Scientist: The target is a DUF6074 family protein from Phyllobacteriaceae, possibly just one domain of it: MQSTVTAFPLSRQQKLVRGIADVLRCKRGDDATLFWRDAAKALMQNLIARGVDARSAQDEVRGLFYAVMGEMEADVQAQKGRAPF

The starting antibody Fv, numbered sequentially along each chain, is: VH: EVQLQESGPSLVKPSQTLSLTCSVTGDSITSDWWSWIRKFPGNKLEYMGYIIFGDSTLYHPSLKSRISITRDTSKNQHYLQLSSVTTEDTATYYCANWWMSYWGEGTLVTVSA VL: DIVLTQSPATLSVTPGDSVSLSCRASQSVKPYLHWYQQKSHESPRLLIKYTKYLESGIPSRFSGSGSGTDFTLSINSVETEDFGMYFCQQDSSSPETFGGGTKLEIK

Co-folded model of the target and the binder:
Amino acid sequence: MQSTVTAFPLSRQQKLVRGIADVLRCKRGDDATLFWRDAAKALMQNLIARGVDARSAQDEVRGLFYAVMGEMEADVQAQKGRAPF
Amino acid sequence: EVQLQESGPSLVKPSQTLSLTCSVTGDSITSDWWSWIRKFPGNKLEYMGYIIFGDSTLYHPSLKSRISITRDTSKNQHYLQLSSVTTEDTATYYCANWWMSYWGEGTLVTVSA
Amino acid sequence: DIVLTQSPATLSVTPGDSVSLSCRASQSVKPYLHWYQQKSHESPRLLIKYTKYLESGIPSRFSGSGSGTDFTLSINSVETEDFGMYFCQQDSSSPETFGGGTKLEIK
Repeated sequence: MQSTVTAFPLSRQQKLVRGIADVLRCKRGDDATLFWRDAAKALMQNLIARGVDARSAQDEVRGLFYAVMGEMEADVQAQKGRAPF
Repeated sequence: EVQLQESGPSLVKPSQTLSLTCSVTGDSITSDWWSWIRKFPGNKLEYMGYIIFGDSTLYHPSLKSRISITRDTSKNQHYLQLSSVTTEDTATYYCANWWMSYWGEGTLVTVSA
Repeated sequence: DIVLTQSPATLSVTPGDSVSLSCRASQSVKPYLHWYQQKSHESPRLLIKYTKYLESGIPSRFSGSGSGTDFTLSINSVETEDFGMYFCQQDSSSPETFGGGTKLEIK
């Protein structure tokens, strides 16, 4: 069994997830899609440069996308729970 | 093994809508972003656009008014529609994943009266 | 749009020769420059991502290098299966664009 130590999954880096969610809340339509494109491109380049294989790097970026979407959904629910009552 | 296959008409008349299907096997289309690329006579390649997670799209600006890329996760397919075609849209059309490590075989579409 | 200019348009070589294919960008794109091979009657095949990183399964005789606007694909000791078209592609800026291609043919 090959022991491989990899970086902490992007989807579990709370500061990264929250930071991206904060940016996306301010973007709409094509601007949001371009931000994701540019973020994904930069993250992939970084992972590939650090020796992560392409399939694993894509899996990390996909996991990050869904973690950010979950963070944005949780914020919506938290706002509803803090509504004026 | 991930495989992609384009299907659709090989001949389309000017002013009609070109509609193509990309069928994906060996992986779920929810696991990647999916692209359409075309190759004109004379070996010029054009990146037409793609669809990402959550069905957001990004299109080449010259095509934005007449292109649509969509998907159906239950059929594991994604689609290209290009409206108001002219003879200048004659090309071989490829689907690919976003990384562009998997390509369909390509399908030649001729736009002719 | 970022224009990628590939040169030469055609390169005729004998198997065993080493060759370099050029791609010049109209503005800086490093590291977001990629290389593809397309043989007759086949789909494009990804060779190199991000200037220099070989895709899995690509022979080590292929290599890439470059600066912000000037990029090179090198083939050390060309083999008969290497003949075909080679395209560079950038995704530094939208829209993503391709070069016009270099045809590598047998002399």

How does it sit?

Colleague: Every structure and binding effect here is computed, not measured. The Fv lies across a helical surface. Heavy-chain W33, F53, W98 and W99 cover a largely hydrophobic patch that includes target W36, A40, M44 and F65. Light-chain Y32, Y50 and Y53 follow the target from K41 to A49. Salt bridges join light-chain E96 to target R37 and heavy-chain K64 to target D30.

Scientist: What does heavy-chain I29D, in CDR-H1, do?

Colleague: It is predicted to boost binding, and this variant becomes the reference. The isoleucine has no consistent target contact, whereas the aspartate rests against target R62. Heavy-chain S31 loses its backbone hydrogen bond to that arginine, but heavy-chain F53 and S56 gain contacts with target W36 and T33. A smaller, polar residue may let the loops settle differently.

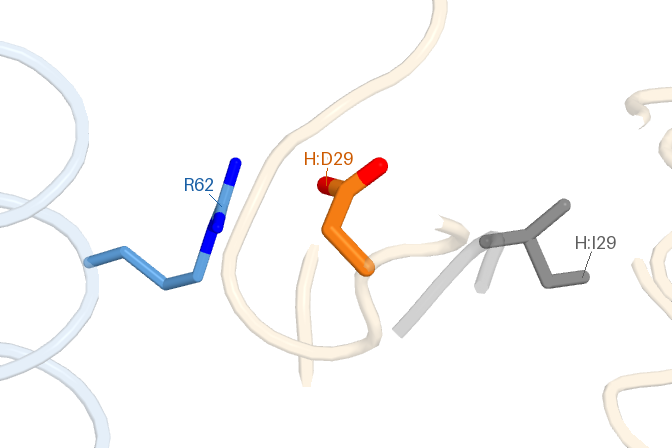
Heavy-chain I29D near target R62, with the old binder laid onto the new pose, the old side chain gray, the new one orange and target residues blue. Only one of the repeated predictions is pictured each time, with dashes for its possible hydrogen bonds; the text counts only contacts that most of the models share.

Scientist: And light-chain E96Y, in CDR-L3?

Colleague: Computed binding goes down sharply. The glutamate forms a salt bridge with target R37, which a bulky, neutral tyrosine cannot do. The variant has no reliable placement on the target, so its contacts are unknown, but losing that charge pair is a plausible cause.

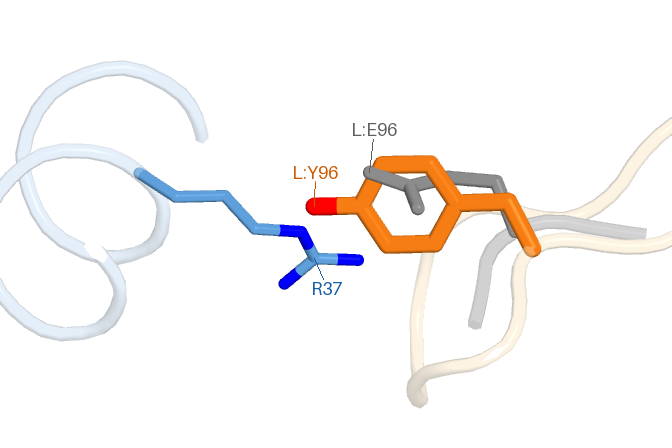
Light-chain E96Y beside target R37, with the variant laid onto the earlier design's pose.

Scientist: What about heavy-chain L58G, in CDR-H2?

Colleague: That variant is a far poorer predicted binder. The leucine lies against target D30 and L34, and with glycine the binding pose becomes uncertain. Removing the side chain probably costs hydrophobic contact and may also loosen the backbone.

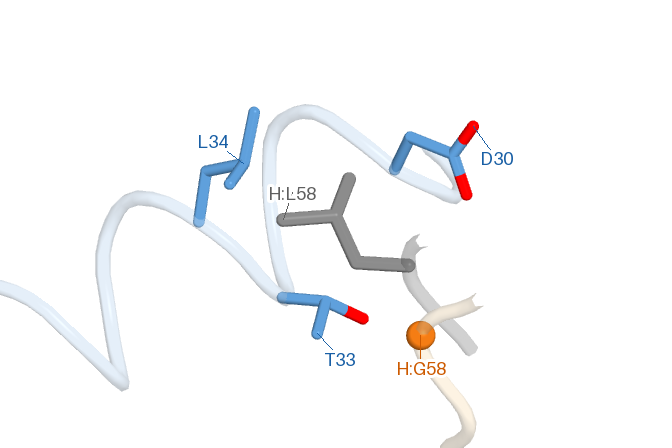
Heavy-chain L58G with target D30, T33 and L34.

Scientist: How does light-chain S94E, in CDR-L3, fare?

Colleague: The modelled interaction gets much weaker. The serine only grazes target L34 and R37, while the glutamate lies along R37 and forms a salt bridge with it. However, heavy-chain I52 loses contact with target W36, and light-chain S92 loses a backbone hydrogen bond to target K41. A second acid may be unwelcome beside a leucine and an arginine already paired with light-chain E96.

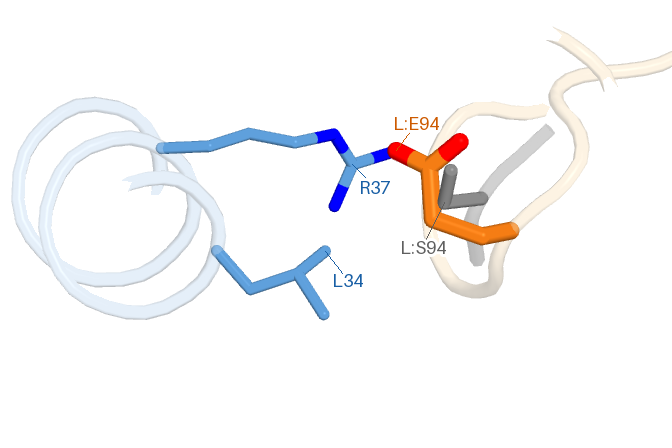
Light-chain S94E with target L34 and R37.

Scientist: What happens with light-chain Y53G, in CDR-L2?

Colleague: It is predicted to diminish binding. The tyrosine covers target I48 and A49, and glycine makes no lasting contact. Heavy-chain S56 also slips off target T33. The likely cost is leaving a small hydrophobic patch uncovered.

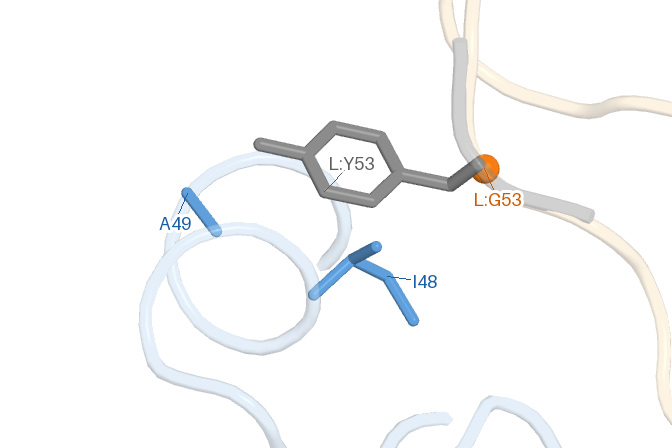
Light-chain Y53G with target I48 and A49.

Scientist: And heavy-chain F53L, in CDR-H2?

Colleague: Computed binding stays about level, so the reference keeps phenylalanine. Its ring meets target W36, F65 and M69, whereas leucine meets F65 and Y66, and heavy-chain I52 loses W36. This patch seems to accept either hydrophobic shape.

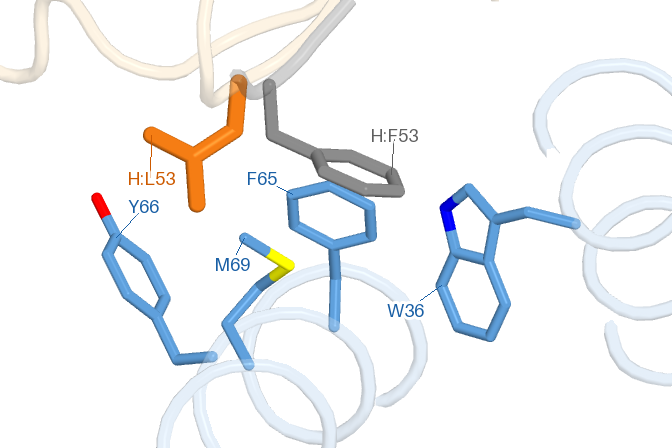
Heavy-chain F53L among target W36, F65, Y66 and M69.

Scientist: What does light-chain Y53F do?

Colleague: Predicted binding is essentially unchanged, and the tyrosine stays. Phenylalanine covers target I48 and A49 just as tyrosine does. Together with the glycine variant, this suggests that the ring matters and the hydroxyl is dispensable.

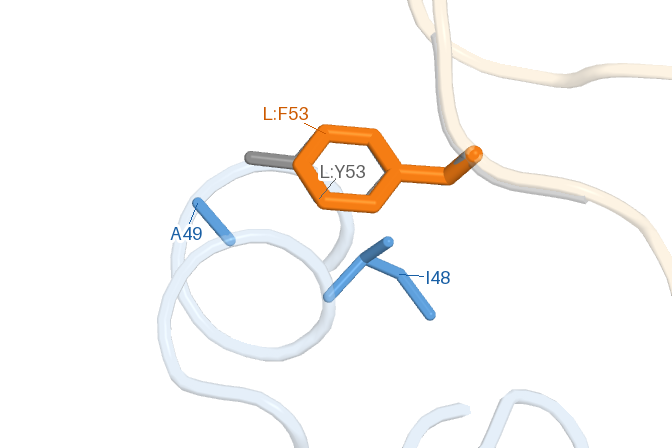
Light-chain Y53F with target I48 and A49.

Scientist: How about light-chain S94D?

Colleague: It is a poorer predicted binder, though the drop is smaller than with glutamate. Aspartate replaces the serine's glancing contacts with a salt bridge to target R37, and heavy-chain W98 gains contact with target K41. Both acids form the bridge and both lose ground, perhaps because stripping water from a charge here costs more than the pairing returns.

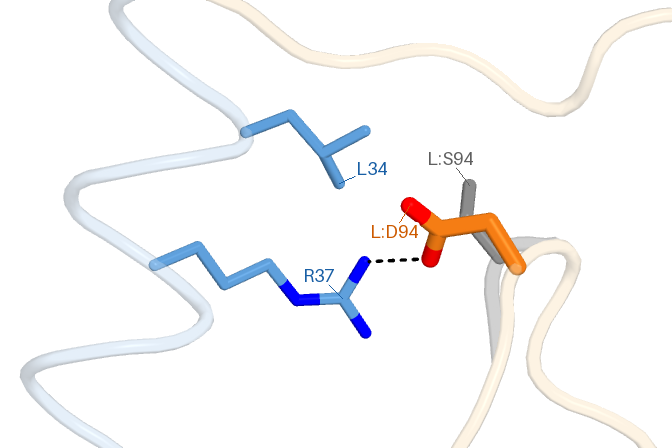
Light-chain S94D with target L34 and R37.

Scientist: And light-chain Y32F, in CDR-L1?

Colleague: Computed binding falls steeply. Either ring lies against target K41 and Q45, so the local contacts don't explain it. The losses appear elsewhere: heavy-chain W33, F53 and W99 part from target A40, W36 and A54, respectively. The hydroxyl may help set how the whole Fv sits.

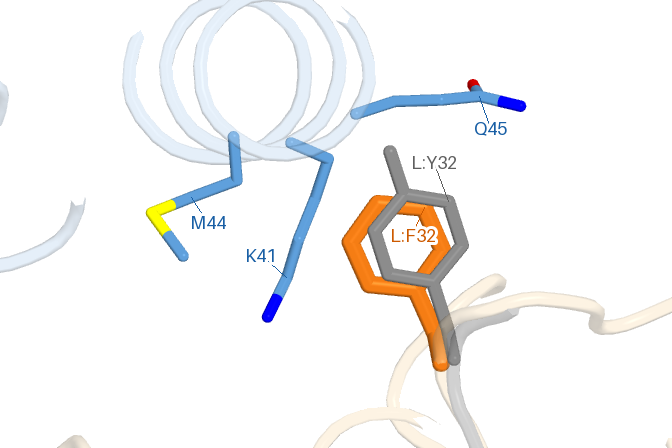
Light-chain Y32F with target K41, M44 and Q45, the old binder laid onto the new pose.

Scientist: What comes of light-chain S94F?

Colleague: The modelled interaction gets stronger, and this swap joins heavy-chain I29D in the reference. Phenylalanine sits firmly against target L34 and R37, which serine only brushes. Heavy-chain W33 gains target W36, and heavy-chain W98 and light-chain D91 gain target K41, while heavy-chain I52 and S56 lose their contacts with target W36 and T33. Unlike the acids, a ring can cover both the leucine and the arginine's long side chain without adding charge, which probably suits this spot.

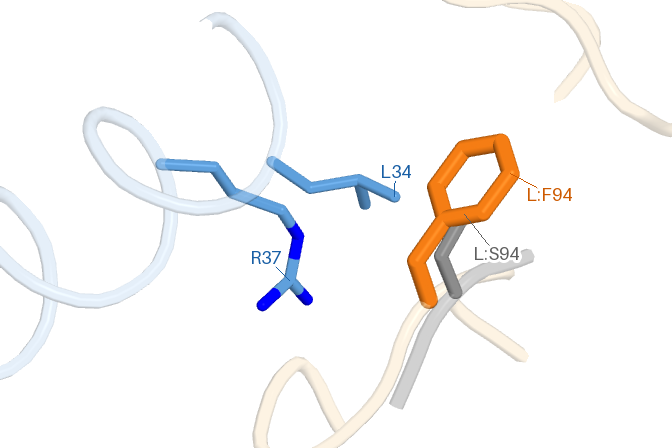
Light-chain S94F with target L34 and R37.

Scientist: What about light-chain S92A, also in CDR-L3?

Colleague: It makes little difference to predicted binding and is not carried forward. Serine and alanine both just skim target R37, so the hydroxyl appears to add little.

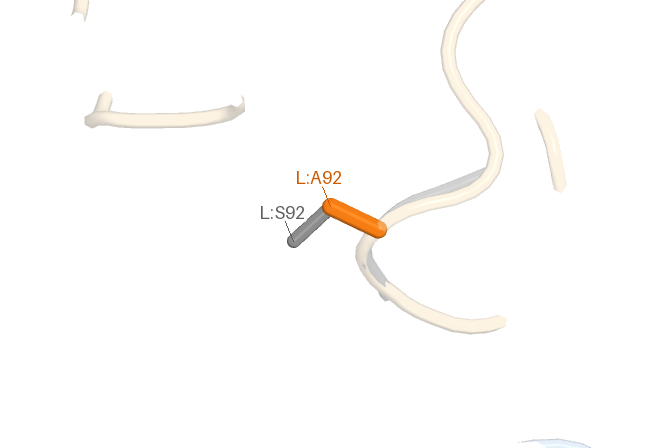
Light-chain S92A, with no target residue close enough to be drawn.

Scientist: And heavy-chain D29S?

Colleague: The modelled interaction is about as strong as before, so aspartate remains. In the current reference it sits near target D59, a like charge, whereas serine lightly touches target R62. The earlier gain therefore seems not to need a negative charge, and may come from replacing isoleucine with something small and polar.

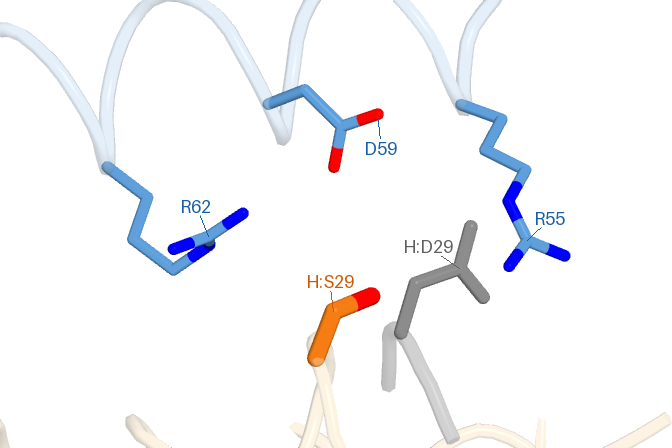
Heavy-chain D29S with target R55, D59 and R62.

Scientist: What does light-chain Y50V, in CDR-L2, do?

Colleague: It is predicted to diminish binding greatly. Tyrosine spans target M44, Q45 and I48, but valine reaches only Q45. Heavy-chain W98 also loses target K41, and a new hydrogen bond from heavy-chain N97 to target Q58 does not compensate. Valine is hydrophobic, but presumably too small to cover this surface.

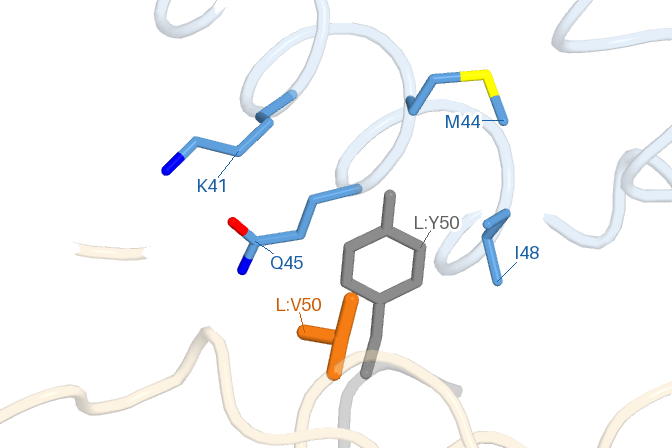
Light-chain Y50V with target K41, M44, Q45 and I48.

Scientist: And light-chain Y50K?

Colleague: This too is a much poorer predicted binder. Lysine touches target Q45 and hydrogen-bonds to it, but gives up M44 and I48. Heavy-chain Y50 gains a hydrogen bond to target R37 and heavy-chain L58 reaches target T33, while heavy-chain W33, heavy-chain W99 and light-chain P31 lose target W36, Q58 and Q45, respectively. Both replacements abandon the same hydrophobic pair, which points to the value of a broad ring.

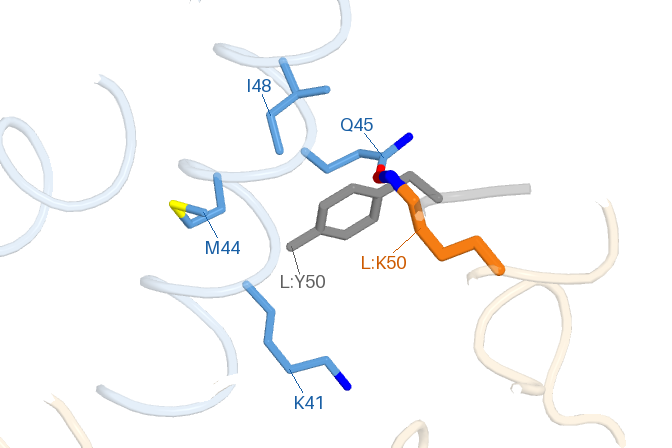
Light-chain Y50K with target K41, M44, Q45 and I48.

Scientist: How does heavy-chain W33K, in CDR-H1, fare?

Colleague: Computed binding goes down. Tryptophan nestles against target W36, V61 and F65, whereas lysine only grazes V61 and R62, although heavy-chain D29 picks up target R55. A slender, positive side chain is probably a poor match for a hydrophobic patch bordered by arginine.

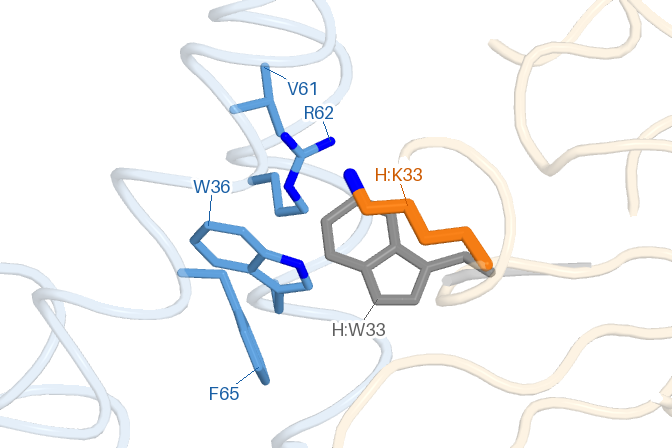
Heavy-chain W33K with target W36, V61, R62 and F65.

Scientist: Which design comes out best overall?

Colleague: The one with heavy-chain I29D/light-chain S94F. It is a far better predicted binder than the start, with moderate confidence in its modelled interface. Its sequence is: VH: EVQLQESGPSLVKPSQTLSLTCSVTGDSDTSDWWSWIRKFPGNKLEYMGYIIFGDSTLYHPSLKSRISITRDTSKNQHYLQLSSVTTEDTATYYCANWWMSYWGEGTLVTVSA VL: DIVLTQSPATLSVTPGDSVSLSCRASQSVKPYLHWYQQKSHESPRLLIKYTKYLESGIPSRFSGSGSGTDFTLSINSVETEDFGMYFCQQDSSFPETFGGGTKLEIK

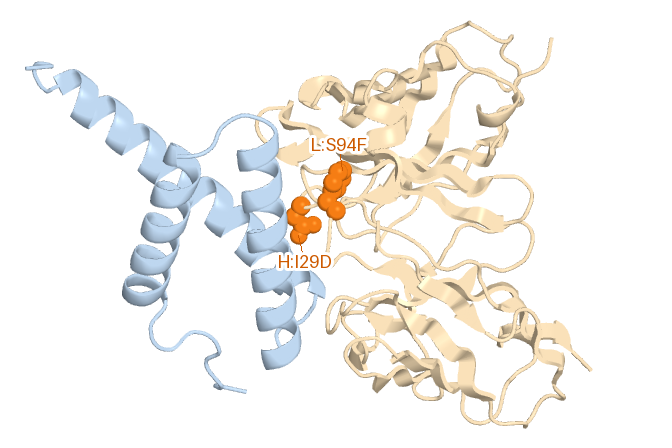
The whole final complex, with the target pale blue, the binder pale orange and the side chains that differ from the start as orange spheres.

Scientist: So what does this target want from a binder?

Colleague: The predictions favor broad hydrophobic cover along its helices. That means aromatic rings at heavy-chain 33 against target W36, V61 and F65, at light-chain 50 against target M44 and I48, and at light-chain 94 against target L34 and R37. Light-chain 53 takes tyrosine or phenylalanine, and heavy-chain 53 takes phenylalanine or leucine. They also favor keeping light-chain E96 paired with target R37, heavy-chain L58 against target L34, and the hydroxyl of light-chain Y32, with a small polar residue at heavy-chain 29. Heavy-chain W98 and W99 make extensive contacts, but no variant tests them.

The predictions argue against trimming the hydrophobic contacts to glycine or valine, replacing the large rings with lysine, or placing an acid at light-chain 94, where even a new salt bridge comes with weaker computed binding.